Designing a nanobody against a bacterial nucleotidyl transferase domain

The target was a bacterial polymerase nucleotidyl transferase domain-containing protein: MRRTDILNVLRQHLPMLRERFGVRELAVFGSTARDEASDRSDIDVLVTFETGAHVGFFKLAELKDFLEGALGMPVDLLTPASLHPRIRDRVLKEAVRAG

The starting nanobody, numbered sequentially, was: QVQLVESGGGSVQAGGSLRLSCAASGSIDSIYTMAWFRQAPGKGREGVAVIGSSTSINDAVKGRFTISQDNAKNTLYLQMNSLKPEDTAMYYCAAAKYRLPGGLGYSAELYDYWGQGTQVTVSS

Predicted complex (target, then binder):
């Protein structure tokens, strides 16, 4: 999928993601953000949640499964807190927001 | 702090099956990678299966072992089929505070929390 196709799918689902999962923002990064992804690449997705939400391994897995179903491709789902401090700035700089 | 408690180990004949469980409790929203490791007598800890950026299975057990999770119960599973005597080991559940990409999920030193382990013994 091209970056624009991925972003359109994410935008389409964003109202439900806000309601069901407490998602505030979604973005893509990595090869997807650079529009260099292949059909075999994971889609790297950065998610932020509403203030006060505590979302880790198990809750992220539910959202990851939903996004993989919606995109038909493997998704690597991360939050800013899950990023190692040494790469956090680079990821945030390259991210392209869906909404 | 995060507590990890493994269960489901035991003795089984070669060809048999076991299902291991790892119940996570405490500050579980602060962990982002979970995995199963094993340690045979006289050997180091070997990564078996990881759920992190993606799901990964060690080649030695591919096709026989499956990692899965029940998010409502905060529990990680390892389904072990077609067990061999070589699978005899103490099996450990582990969790890390960061997402561990690629082969880093198999590096035991990067995991912050460990269970006490559950023994799996496979007789010929």
């Amino acid at each position: 999928m091209r970056r624009t196709d991925i972003l359109n799918v994410l935008r389409q689902h964003l109202p439900m993601l806000r309601e069901r999962f407490g998602v505030r923002e979604l973005a893509v990064f990595g090869s997807t953000a650079r529009d260099e992804a292949s059909d075999r690449s994971d889609i790297d997705v950065l998610v932020t949640f509403e203030t006060g939400a505590h979302v880790g391994f198990f809750k992220l897995a539910e959202l990851k499964d939903f996004l993989e179903g919606a995109l038909g491709m493997p998704v690597d789902l991360l939050t800013p807190a899950s990023l190692h401090p040494r790469i956090r700035d680079r990821v945030l700089k390259e991210a392209v927001r869906a909404g | 702090q995060v507590q990890l408690v493994e269960s489901g180990g035991g003795s089984v004949q070669a060809g048999g099956s076991l299902r291991l469980s790892c119940a996570a409790s405490g500050s579980i929203d602060s962990i982002y990678t979970m995995a199963w490791f094993r340690q045979a007598p006289g050997k180091g800890r070997e990564g078996v299966a990881v759920i992190g950026s993606s799901t990964s299975i060690n080649d030695a057990v591919k096709g026989r072992f499956t990692i899965s999770q029940d998010n409502a119960k905060n529990t990680l599973y390892l389904q072990m089929n077609s067990l061999k005597p070589e699978d005899t080991a103490m099996y450990y559940c582990a969790a890390a505070k960061y997402r561990l990409p690629g082969g880093l999920g198999y590096s035991a030193e990067l995991y912050d929390y460990w269970g006490q382990g559950t023994q799996v013994t496979v007789s010929s």

All structures and binding effects here are model predictions, not experimental findings.

The first candidate carried Y98P and R99S in the binder's CDR3, and one would expect it to bind more weakly than the starting design. Neither version had a reliably modelled pose, so contacts could not explain the difference. The start remained the working design.

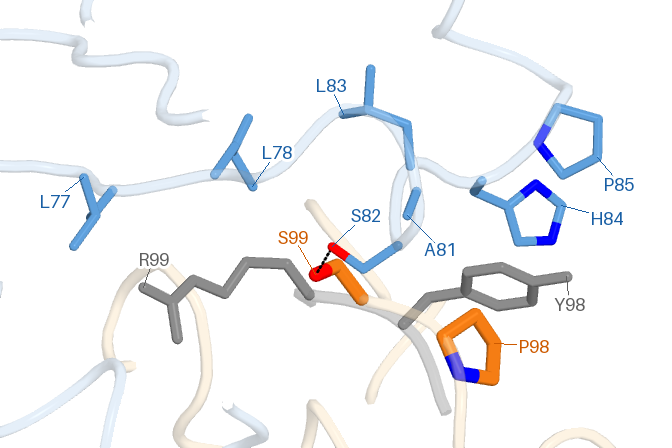
Y98P and R99S near target L77, L78 and S82 to P85, with old side chains gray, new ones orange and target residues blue. In every panel, a dashed line is a polar contact in that particular model; a bond that most other predictions lack is treated as absent in the text.

Swapping in Y98P alone also gave a weaker predicted binder and was dropped. Proline removes an aromatic ring and restricts the backbone, but with the pose still uncertain, neither could be blamed.

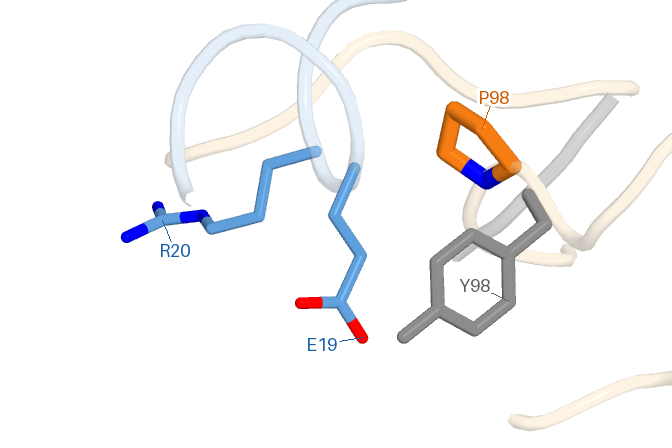
Y98P near target E19 and R20, with the old binder laid onto the new pose.

Carrying Y32L and T33V in CDR1 and S54Y in CDR2, the binder was predicted to bind worse than the working design. There was again no dependable interface to interpret, and the substitutions were discarded.

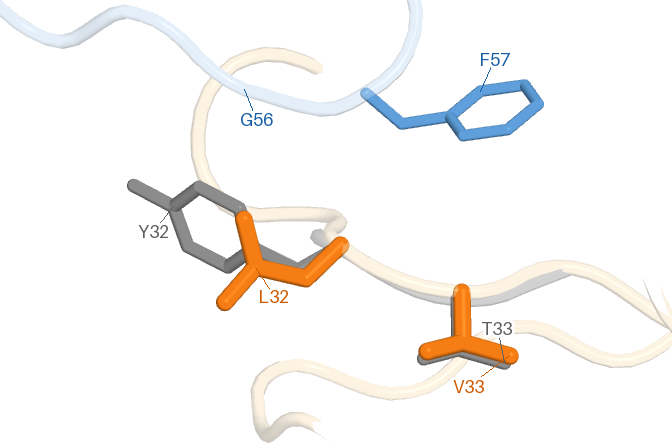
Y32L and T33V near target G56 and F57, with the old binder laid onto the new pose.

One would expect the I51T variant to bind about as tightly as the working design. A smaller, more polar side chain in CDR2 left the pose unresolved, and isoleucine stayed.

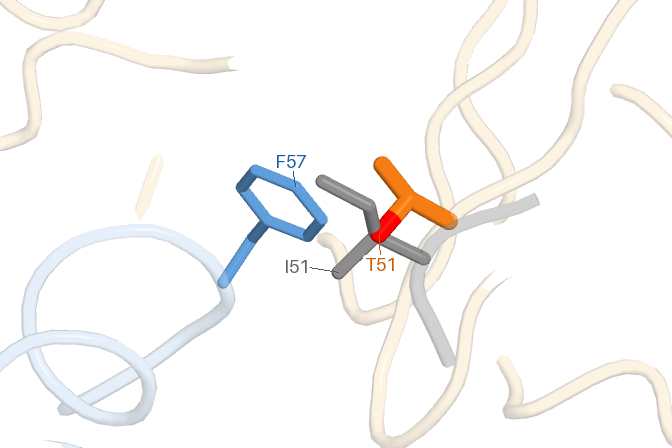
I51T beside target F57.

Swapping in P101I in CDR3 made a stronger predicted binder, which became the working design. A credible pose now emerged, although I101 itself only grazed target D76. Removing proline may have freed the loop to place its other residues: binder Y98 lay against target S82, L83, H84 and P85, while binder R99 rested on target L78 and hydrogen-bonded to the backbone of L77 and S82.

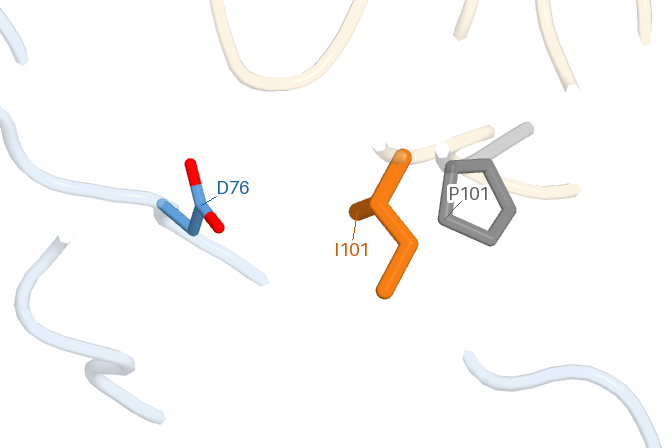
P101I beside target D76.

Carrying Y98V, the binder was predicted to bind far worse, and its pose became uncertain. Valine is hydrophobic but short, and probably could not cover the target's S82 to P85 stretch as the tyrosine ring had.

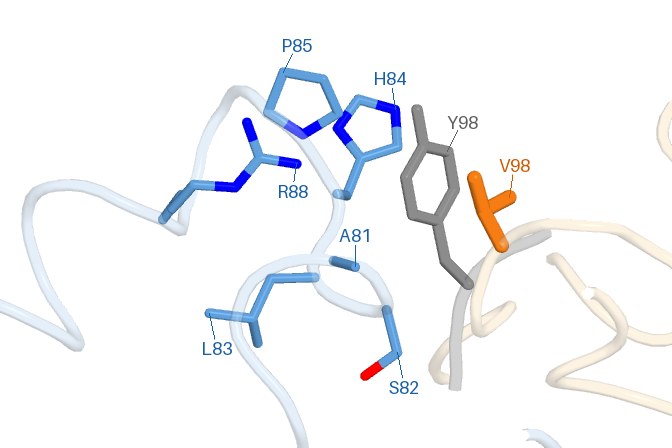
Y98V with target A81 to P85 and R88.

One would expect the Y98R variant to bind far more weakly as well. Arginine has reach, yet it too lost the defined pose, suggesting that this surface favored a broad ring over a flexible, charged chain. Tyrosine stayed.

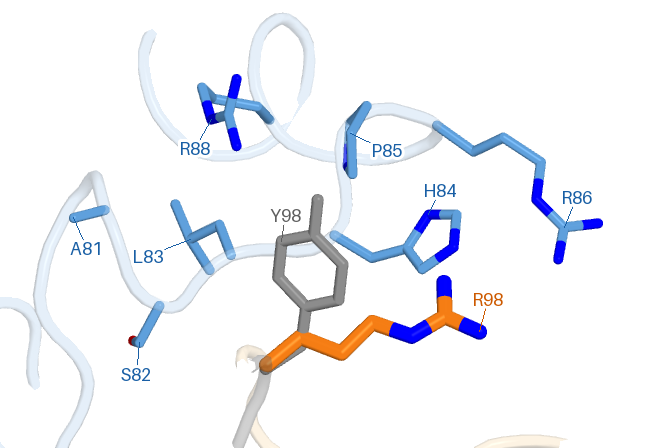
Y98R near target A81 to R86 and R88, with the variant laid onto the earlier design's pose.

Swapping in Y98P and R99S, now alongside I101, left a far weaker predicted binder with no reliable pose. The pair removed both the ring that met target S82 to P85 and the arginine that reached L77 and L78. Their shares of the loss could not be separated, and neither was kept.

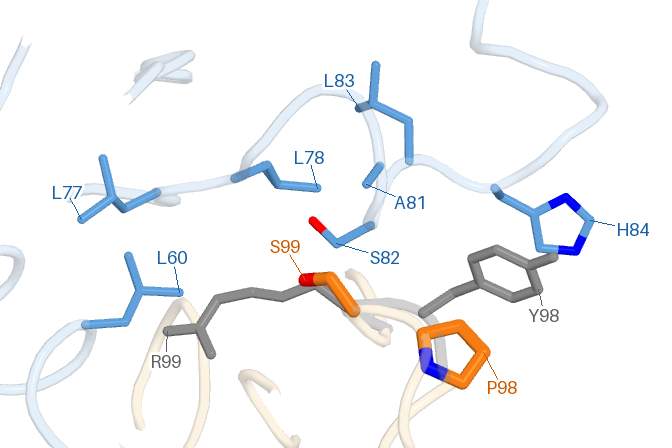
Y98P and R99S with target L60, L77, L78 and A81 to H84.

Carrying S53A in CDR2 and Y106G in CDR3, the binder was predicted to bind better, and this became the working design. S53 had hydrogen-bonded to target K64 and D76, whereas A53 nestled against D76 and L78. Position 106 made no lasting target contact in either form. Elsewhere, binder R99 gained contact with target L60, and binder I101 with target L78 and I87. Closer hydrophobic packing may explain the gain, but neither substitution was tested alone.

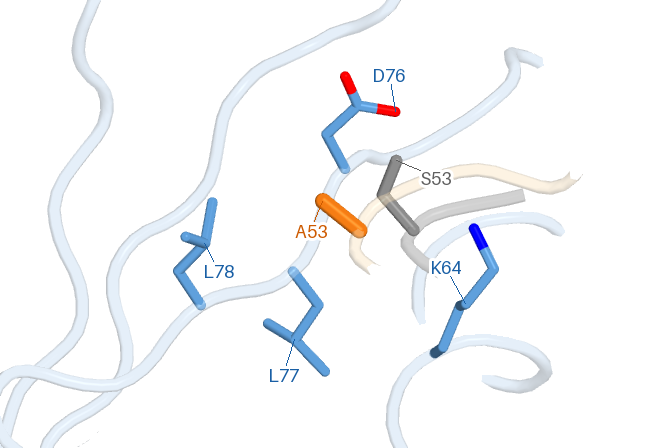
S53A with target K64, D76, L77 and L78.

One would expect the R99K variant to bind more weakly than the working design. Lysine kept the charge, the hydrogen bonds to target L77 and S82 and the contact with L78, but no longer met L60. Binder A53 and I101 also lost target L78. Arginine's longer, flat-ended side chain apparently filled this site better, and it was retained.

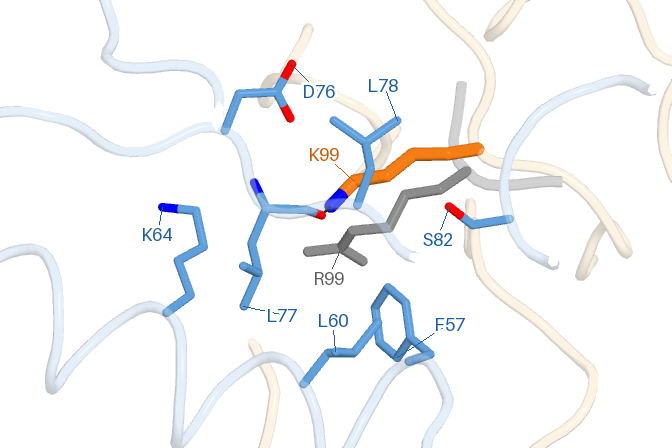
R99K with target F57, L60, K64, D76 to L78 and S82.

Swapping in I31F, Y32V and S54L gave a weaker predicted binder. F31 kept the backbone hydrogen bond to target F57 and added packing against F57 and F58, but V32 lost the tyrosine's contact with target G56, and L54 only brushed target D42. Binder I28 and L76 also slipped off target F58 and F57, respectively. The new contacts seemingly did not offset the losses, and the set was dropped.

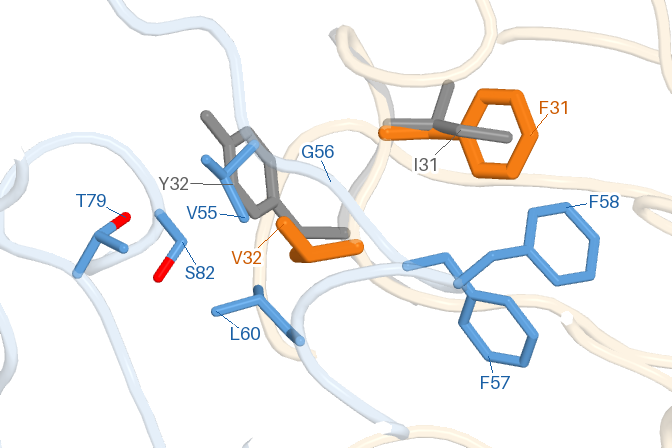
I31F and Y32V with target V55 to F58, L60, T79 and S82.

Carrying A53S and Y98G, the binder was predicted to bind far worse and had no settled pose. Serine at 53 had been compatible with a pose before, so losing the ring against target S82 to P85 was the likelier cause, though this candidate did not isolate it. Both were discarded.

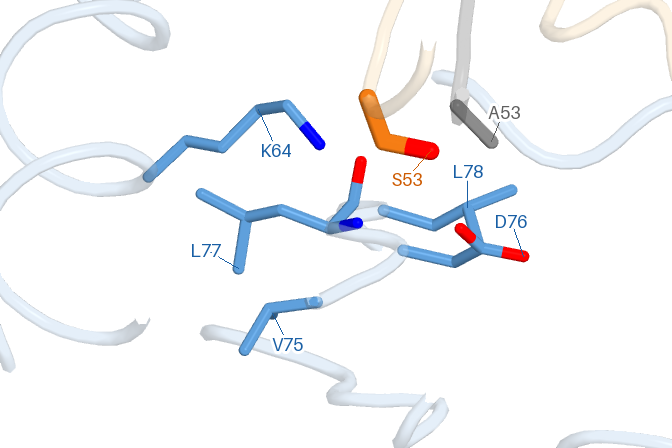
A53S near target K64 and V75 to L78, with the variant laid onto the earlier design's pose.

One would expect the variant with I28M, Y32N and L104M to bind far more weakly, and it was not kept. Binder I28 had leaned on target F58, Y32 on G56, L60 and S82, and L104 had only skimmed R86. The pose now became unreliable. A small polar asparagine may have suited the surface around L60 poorly, but the methionines could also have contributed.

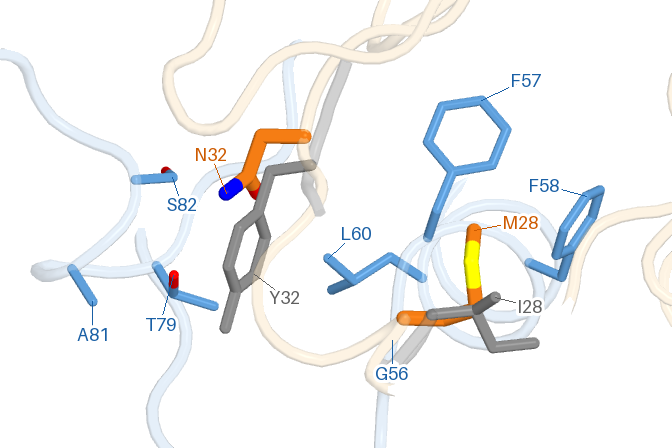
I28M and Y32N with target G56 to F58, L60, T79, A81 and S82.

Swapping in A53V left a far weaker predicted binder. Valine still met target D76 but lost L78, while binder I28, R99 and I101 lost target F58, L60 and L78, respectively. A branched side chain probably crowded this spot and shifted the wider interface, so alanine stayed.

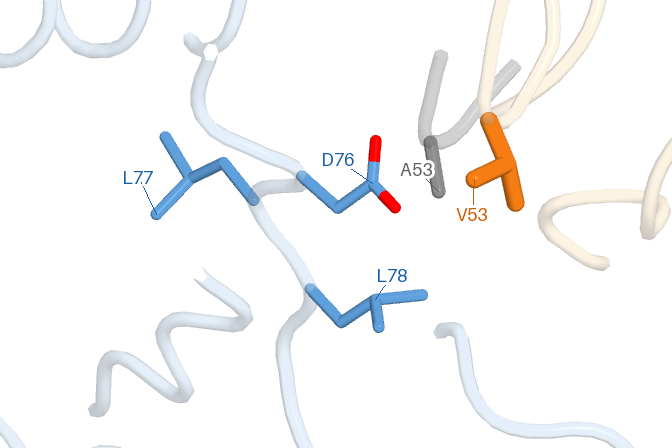
A53V with target D76, L77 and L78.

Carrying T33E and S54R, the binder was predicted to bind much like the working design, which was retained. E33, like threonine, hardly met target F57. Where S54 had only grazed the target, R54 formed a salt bridge with D42, hydrogen-bonded to the R40 backbone and lay against P74. However, binder I28, A53 and L76 lost target F58, L78 and F57, respectively, so the polar gains may have been cancelled by lost packing.

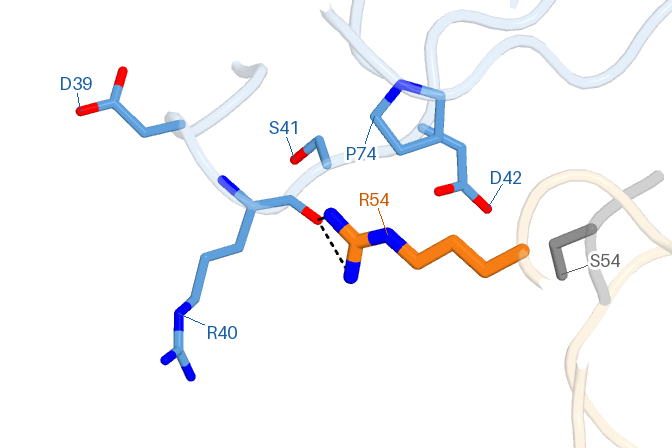
S54R near target D39 to D42 and P74, with the old binder laid onto the new pose.

One would expect the D29A variant to bind far more weakly. In CDR1, the aspartate had sat against target H54 and K59 and formed a salt bridge with K59. Alanine kept only the H54 contact. That charge pair appeared important, and D29 was retained.

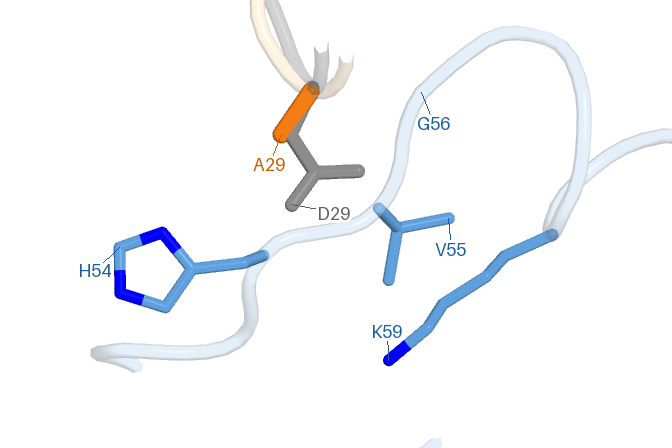
D29A with target H54, V55, G56 and K59.

Swapping in Y32F, S56T and L100Q produced a stronger predicted binder and a new working design. F32 met target G56, L60 and S82 just as tyrosine had, suggesting that the hydroxyl was dispensable. Binder position 56 made no persistent contact before or after, and Q100 gave up leucine's faint touch on target H84. The contacts did not explain the gain or single out a substitution.

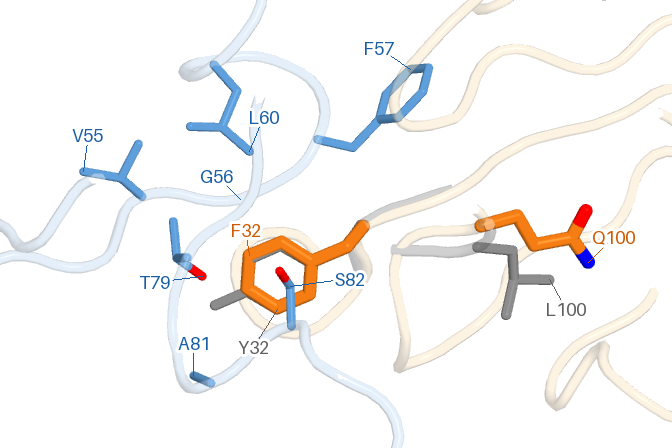
Y32F and L100Q with target V55 to F57, L60, T79, A81 and S82.

Carrying K97R in CDR3, the binder was predicted to bind better, and the substitution was kept. Lysine had grazed target S82, and arginine grazed both A81 and S82. Such light contact left the improvement largely unexplained.

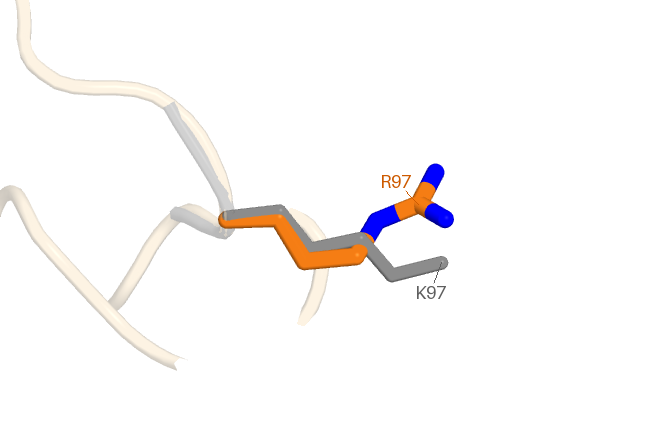
K97R, with no target residue close enough to be drawn.

That candidate was the best overall, combining Y32F, S53A, S56T, K97R, L100Q, P101I and Y106G. It had a confidently modelled interface and was predicted to bind far better than the start: QVQLVESGGGSVQAGGSLRLSCAASGSIDSIFTMAWFRQAPGKGREGVAVIGASTTINDAVKGRFTISQDNAKNTLYLQMNSLKPEDTAMYYCAAARYRQIGGLGGSAELYDYWGQGTQVTVSS

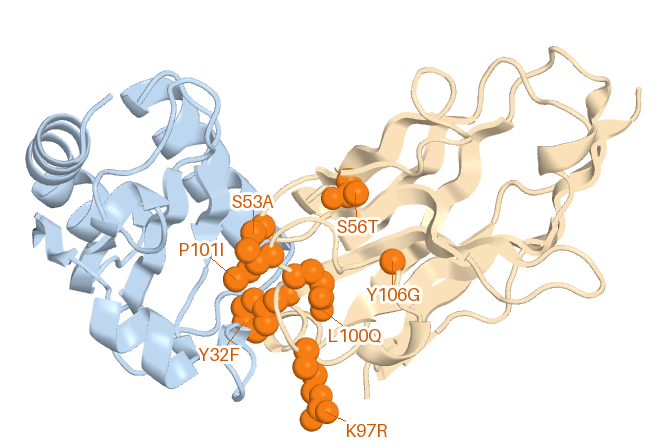
The final complex, with the target pale blue, the binder pale orange and side chains that differ from the start as orange spheres.

For this target, the predictions favor a CDR3 with tyrosine at 98 against target L83 to P85, arginine at 99 meeting target L60, L78 and the L77 backbone, and isoleucine rather than proline at 101, beside target L78. In CDR1 they favor aspartate at 29 opposite target K59 and an aromatic ring at 32 over target G56, L60 and S82. Position 53, against target D76, appears to need a small side chain. The target's F57 and F58 complete the modelled interface, with binder M34 meeting both, I51, Q69 and L76 around F57, and A24, N71 and N74 around F58. The I31 backbone also hydrogen-bonds to target F57.

The predictions argue against removing the ring at 98 or the charge at 29, shortening 99 even to lysine, or putting valine at 53. They also suggest avoiding new peripheral contacts that come at the cost of packing around target F57, F58 and L78.